Antibody Fv variants against small ribosomal subunit protein bS6

Target, bS6 from the Microgenomates group: MNKYDLTMLVKSTEGVEDKMEKLVKALNGKAGRMVEMGKKQLAYPIKKLSEAHYLTWTLELESPSVVQLERKLTVDRDVIRHLLVRNK

Starting Fv, numbered sequentially along each chain: VH: QVQLVQSGAEVKKPGSSVKVSCKASGYTFILYATHWVRQAPGQGLEWIGVINLYFGILAYNQKFKGRATITADKSTSTAYMELSSLRSEDTAVYYCARGYSPSAPLDAFFDVWGQGTLVTVSS VL: QIQLTQSPSSLSASVGDRVTITCSASSSISYLYWYQQKPGKAPKAWIYKASTLQSGVPSRFSGSGSGTDYTLTISSLQPEDFATYYCQQSSSLPPTFGGGTKVEIK

Here is the predicted structure of the unmutated complex.
Amino acid sequence: MNKYDLTMLVKSTEGVEDKMEKLVKALNGKAGRMVEMGKKQLAYPIKKLSEAHYLTWTLELESPSVVQLERKLTVDRDVIRHLLVRNK
Amino acid sequence: QVQLVQSGAEVKKPGSSVKVSCKASGYTFILYATHWVRQAPGQGLEWIGVINLYFGILAYNQKFKGRATITADKSTSTAYMELSSLRSEDTAVYYCARGYSPSAPLDAFFDVWGQGTLVTVSS
Amino acid sequence: QIQLTQSPSSLSASVGDRVTITCSASSSISYLYWYQQKPGKAPKAWIYKASTLQSGVPSRFSGSGSGTDYTLTISSLQPEDFATYYCQQSSSLPPTFGGGTKVEIK
């Protein structure tokens, strides 16, 4: 397994930690603790929002599971933006 | 190669403004935060602010809020910092610096620095 | 804001000396970093999160600490280590730097 850092921008934090834990577990991965960076004013509107929550995780995933996670986050309407980066 | 190249030194009069540019190359500019830090002659380092285009982050040190304006142009991979109402105390080397990780957009560890831009405000 | 106090502000040392630099935070922090700066140059990232050396940093450097008290140690000072060292916190906005410790040739 490799380590990844995930940053997500969401409108609401409600239920997000549980949903992410279940999703990563279903992909045979391990999710670290969700860290809330707080609700922030955006420098410009993103999907018509002027503020959002920043959330971060450290994840352990196998390479094929990364592709599946990217697909699920990309289509998730509750996820405004995300970035998944391999932690060296 | 990852690098940040800044505009050249400037001499300014009190009350004027300066705009320093910082051109990024060798990485995906919009994903990383670009920070601005200054250093007065013989003095320590002082953080001015940060921009990250992908996550829509723009924040300033309260000391500079109202005088500093940080912008970026994704098409040219260039960040800018403008400081208005200049005083002699603003004489410093101004640095741009990259936040080390695109996935830690608020974590201010700077792994790549520009060469610095000396701004001299002479009375 | 979190204030970082570095000690000493300057020191003179000889090649081969063991050098210890301290950085004390006004409140507990999680993210302390170190930079090396030589005259006329930009700072260089040196130590990540208290103890992890950046690529290319010699093993004679070490960092330690947690909470409010942090140290950077050079086990056997070399000619290329004469520089100013800055600590920096990123646990609270704004990020703040220590005042620097100038390491000079005796």

Every structure and binding outcome here is a computed prediction, and nothing is measured.

Round 1. VH G56A changes a glycine whose backbone hydrogen-bonds to that of target Ala43. Predicted affinity rises sharply over the start, and this variant becomes the parent sequence. Ala56 keeps the bond and adds contact with target Leu42 and Tyr44, while VH Tyr54 reaches target Leu83. The methyl group probably fills a small gap against the target loop.

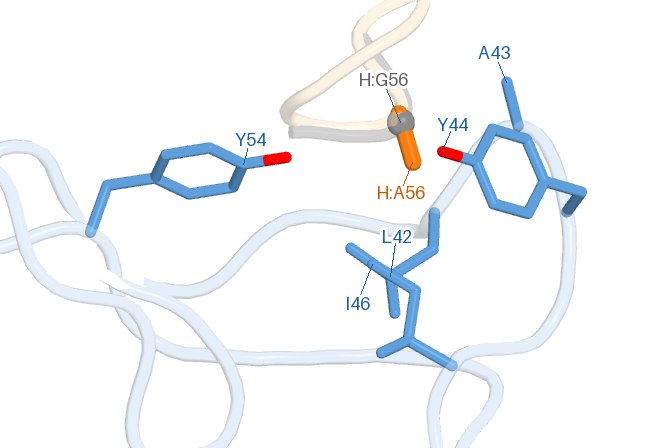
VH G56A near target Leu42, Ala43 and Tyr44, with the old residue gray, the new orange and the target's residues blue. Dashes in these pictures mark polar contacts in a single prediction; the text follows the consensus of the predictions, so the two can differ.

Round 2. VH P102F replaces a proline resting on target Leu83. The modelled effect on binding is strongly unfavorable, and the parent sequence stands. Phe102 cannot be placed reliably, so contacts offer no explanation. The loop may need proline's rigidity or compact size.

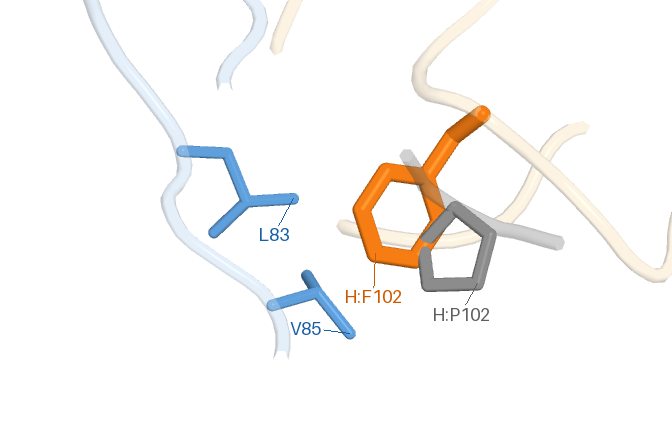
VH P102F with target Leu83 and Val85.

Round 3. VH I57L alters a side chain lying against target Tyr54. The variant is predicted to associate about as readily as the parent sequence, which is retained. Leu57 keeps that contact and adds a backbone hydrogen bond to the same tyrosine, while VH Phe55 and Ser103 gain contacts along target Arg81 to Leu83. Either aliphatic shape seems adequate.

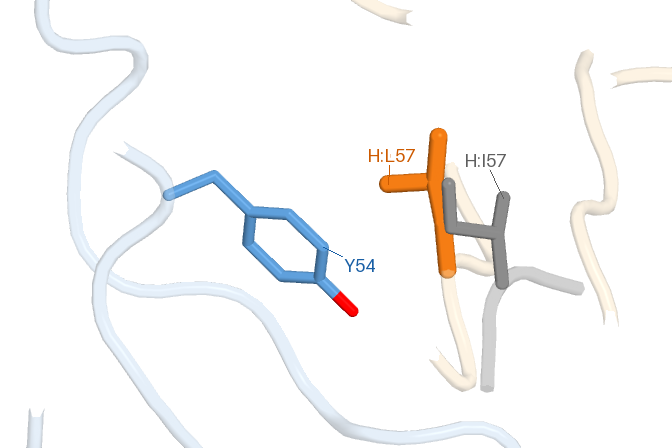
VH I57L beside target Tyr54.

Round 4. VH L106F exchanges a leucine touching target Met37 and Lys40. The estimate is that binding improves, and the change joins the parent sequence. Phe106 holds both contacts and also meets target Tyr54, so the broader ring likely covers more of this patch.

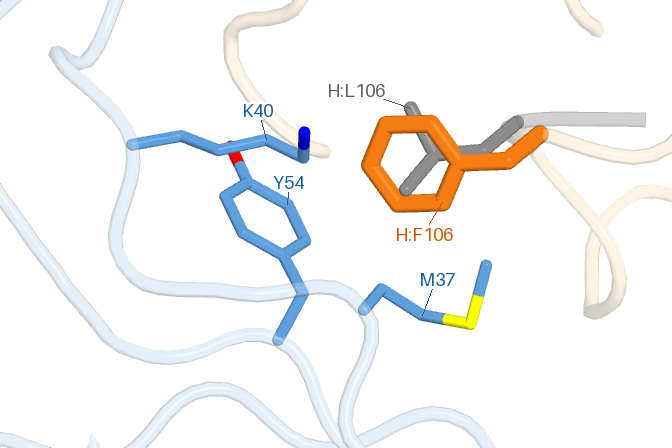
VH L106F with target Met37, Lys40 and Tyr54.

Round 5. VH S101Y replaces a serine that only grazes target Asp5. Computed binding is down against the parent sequence, and the change is dropped. Tyr101 merely brushes target Asp5, Asn87 and Lys88, apparently adding bulk beside polar residues without a firm interaction.

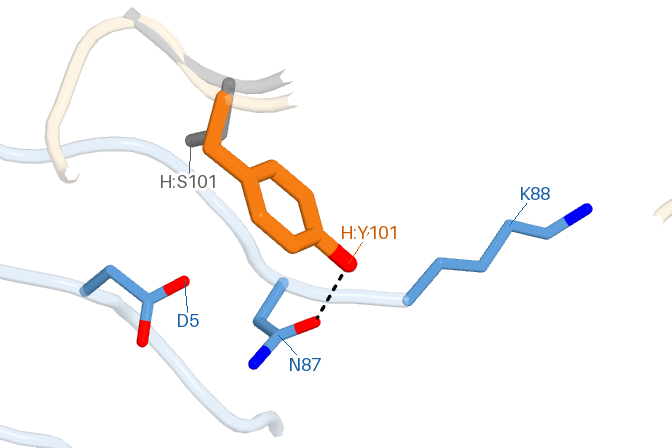
VH S101Y with target Asp5, Asn87 and Lys88.

Round 6. VH Y54Q changes a tyrosine that lies against target Arg81, His82 and Leu83, with hydrogen bonds from its backbone to Arg81 and its side chain to the His82 backbone. The change is expected to make the Fv a far weaker binder and is not kept. Gln54 retains only the Arg81 bond. VH Leu31 loses target Leu83, though VH Leu58 gains target Ala43. Lost ring packing is the likely cost.

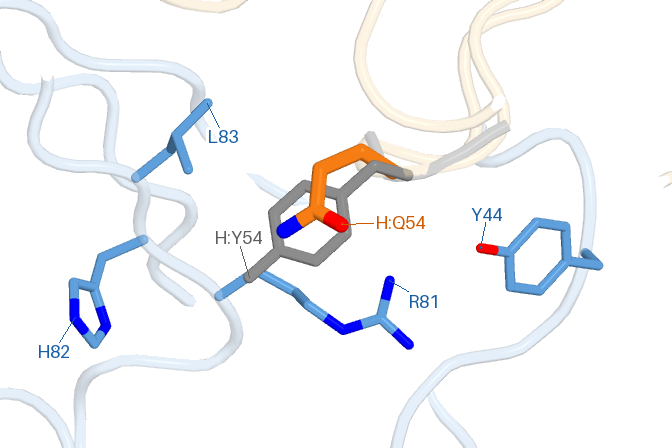
VH Y54Q with target Arg81, His82 and Leu83.

Round 7. VH S103R replaces a serine that sits against target Asp5 and Val85 and hydrogen-bonds through its backbone to target Thr7. Predicted affinity falls steeply, so the parent sequence stays. Arg103 forms a salt bridge with Asp5 but gives up Val85 and the Thr7 bond. The site seems too tight for a long side chain, even one of complementary charge.

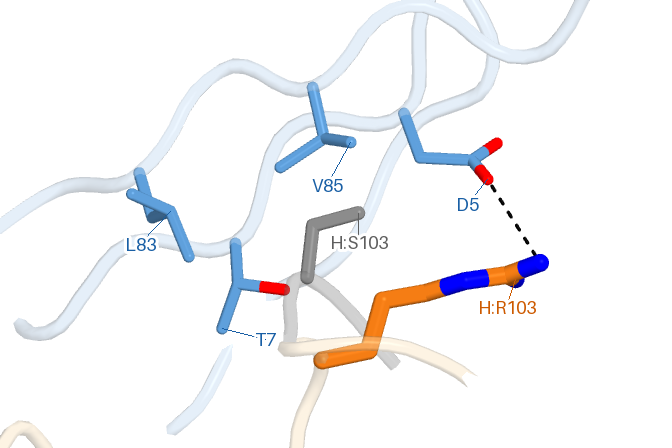
VH S103R with target Asp5, Thr7 and Val85.

Round 8. VH L53A changes a leucine whose only target contact is a backbone hydrogen bond to Tyr44. The computed effect on binding is unfavorable, and leucine stays. Ala53 makes the same bond, so the contacts do not explain the decline. The larger side chain may support the shape of CDR-H2.

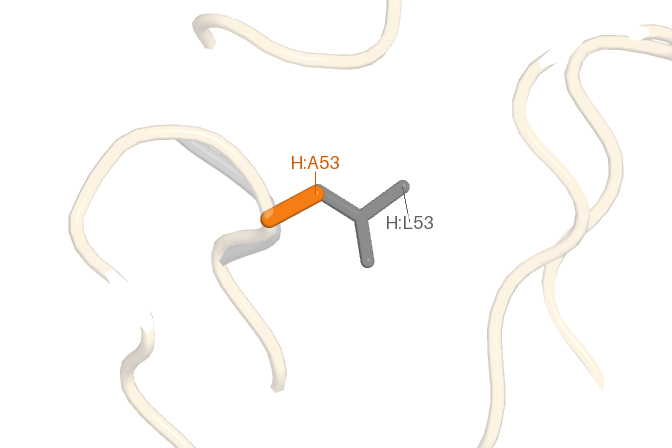
VH L53A, with no target residue near enough to be drawn.

Round 9. VH S103D alters the serine that meets target Asp5, Thr7 and Val85. The variant is predicted to associate far less readily than the parent sequence and is set aside. Asp103 preserves those contacts but brings a negative charge close to target Asp5, making repulsion the likely cause.

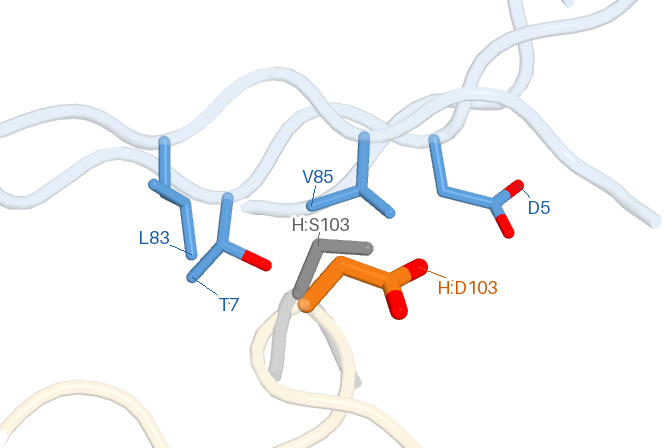
VH S103D with target Asp5, Thr7 and Val85.

Round 10. VH Y54L exchanges the tyrosine lying along target Arg81, His82 and Leu83. Binding is estimated to diminish greatly, and the parent sequence stands. Leu54 keeps Leu83 and the backbone bond to Arg81, but loses its packing against Arg81 and all contact with His82. VH Leu31 again leaves target Leu83, and new contacts from VH Phe55, Leu58 and Ser103 do not compensate. Hydrophobicity alone appears insufficient here.

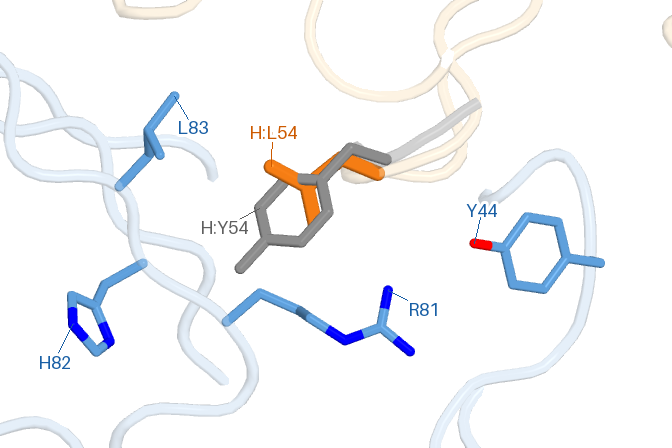
VH Y54L with target Arg81, His82 and Leu83.

Round 11. VH P105N replaces a proline touching target Thr7. Modelled binding is roughly flat against the parent sequence, which is retained. Asn105 has no lasting target contact, and VH Ser103 stops packing against target Asp5 and Val85. The contacts do not explain why these losses cost so little.

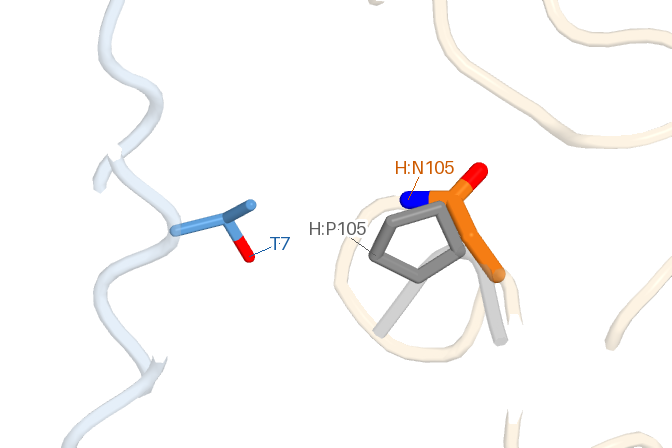
VH P105N beside target Thr7.

Round 12. VH Y54F changes the tyrosine whose ring meets target Arg81, His82 and Leu83 and whose hydroxyl bonds to the His82 backbone. The Fv is expected to bind about equally well, and tyrosine stays. Phe54 loses the hydroxyl bond and Leu83, but still lies against Arg81 and His82 and keeps the Arg81 bond. Taken with the glutamine and leucine variants, this suggests that the aromatic ring matters most.

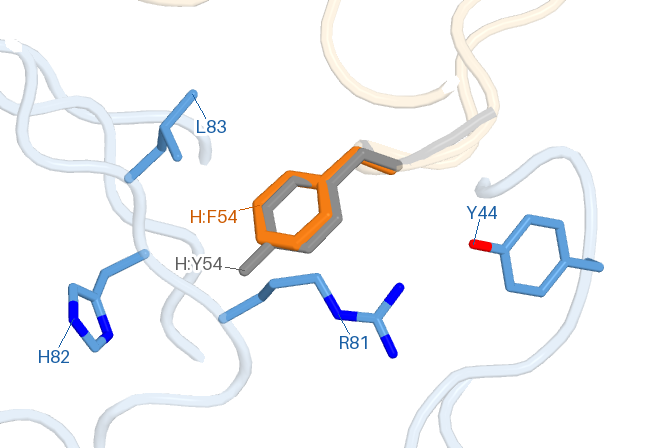
VH Y54F with target Arg81, His82 and Leu83.

Round 13. VH L58M alters a leucine in marginal contact with target Ala43. Predicted affinity falls relative to the parent sequence, and the change is dropped. Met58 sits more fully against Ala43, which does not account for the result. Ordering a more flexible side chain may carry a cost.

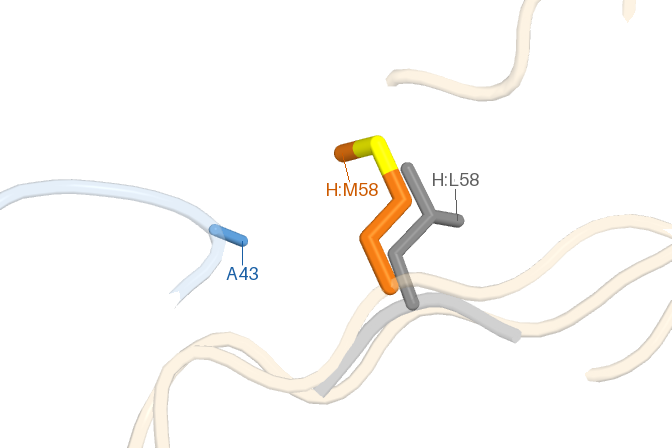
VH L58M beside target Ala43.

Round 14. VH A56Q replaces the alanine nestled against target Leu42, Ala43 and Tyr44 and bonded to the Ala43 backbone. The modelled effect on binding is highly unfavorable, so alanine remains. Gln56 touches only target Ile46, VH Leu53 loses its bond to target Tyr44, and VH Phe55 leaves target Leu9. Glutamine probably overfills the space and shifts the pose.

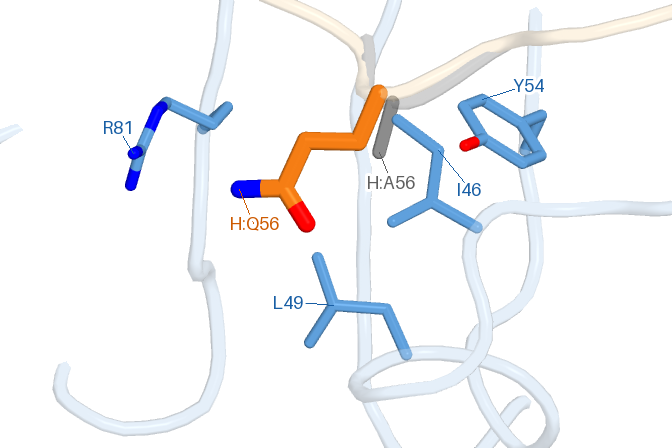
VH A56Q, with the old binder laid onto the new pose, near target Ile46, Leu49, Tyr54 and Arg81.

Round 15. VH S101N changes the serine that just skims target Asp5. The variant is predicted to associate more readily than the parent sequence and is carried forward. Asn101 hydrogen-bonds to Asp5, and VH Ser103 gains bonds to the backbone of target Thr7 and Leu83. The amide seems to have enough reach without tyrosine's bulk, and may help seat CDR-H3.

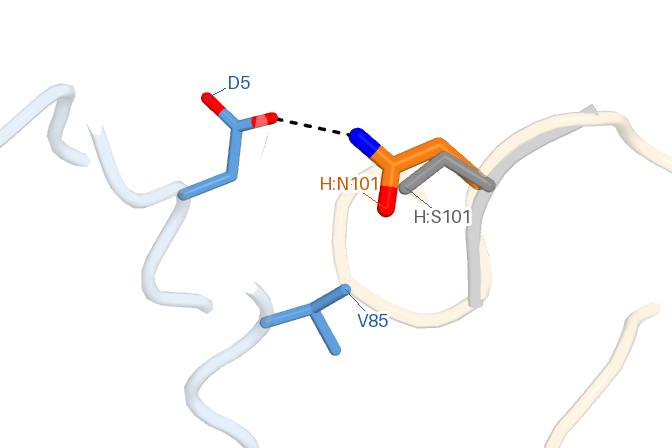
VH S101N with target Asp5 and Val85.

The best design overall carries VH G56A, S101N and L106F, with VL unchanged. It is predicted to bind far better than the start, and its interface is modelled with confidence.

Final sequence: VH: QVQLVQSGAEVKKPGSSVKVSCKASGYTFILYATHWVRQAPGQGLEWIGVINLYFAILAYNQKFKGRATITADKSTSTAYMELSSLRSEDTAVYYCARGYNPSAPFDAFFDVWGQGTLVTVSS VL: QIQLTQSPSSLSASVGDRVTITCSASSSISYLYWYQQKPGKAPKAWIYKASTLQSGVPSRFSGSGSGTDYTLTISSLQPEDFATYYCQQSSSLPPTFGGGTKVEIK

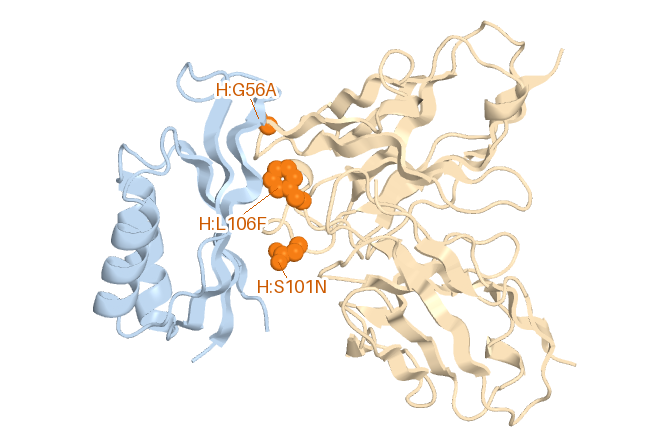
The final complex, with the target pale blue, the binder pale orange and the side chains that differ from the start as orange spheres.

The predictions favor an interface carried by CDR-H2 and CDR-H3. In CDR-H2 they favor an aromatic ring at VH 54 against target Arg81 and His82, alanine at VH 56 against the target loop from Leu42 to Ile46, and leucines at VH 53 and 58. VH 57 accepts isoleucine or leucine. VH Phe55 makes broad contact with the target strands but is untested.

In CDR-H3 they favor asparagine at VH 101 to bond with target Asp5, proline at VH 102 on target Leu83, a small neutral serine at VH 103, and phenylalanine at VH 106 across target Met37, Lys40 and Tyr54. VH 105 tolerates asparagine as well as proline. They argue against losing the ring at VH 54, a long side chain at VH 56, aromatic bulk at VH 101 or 102, and either arginine or aspartate at VH 103.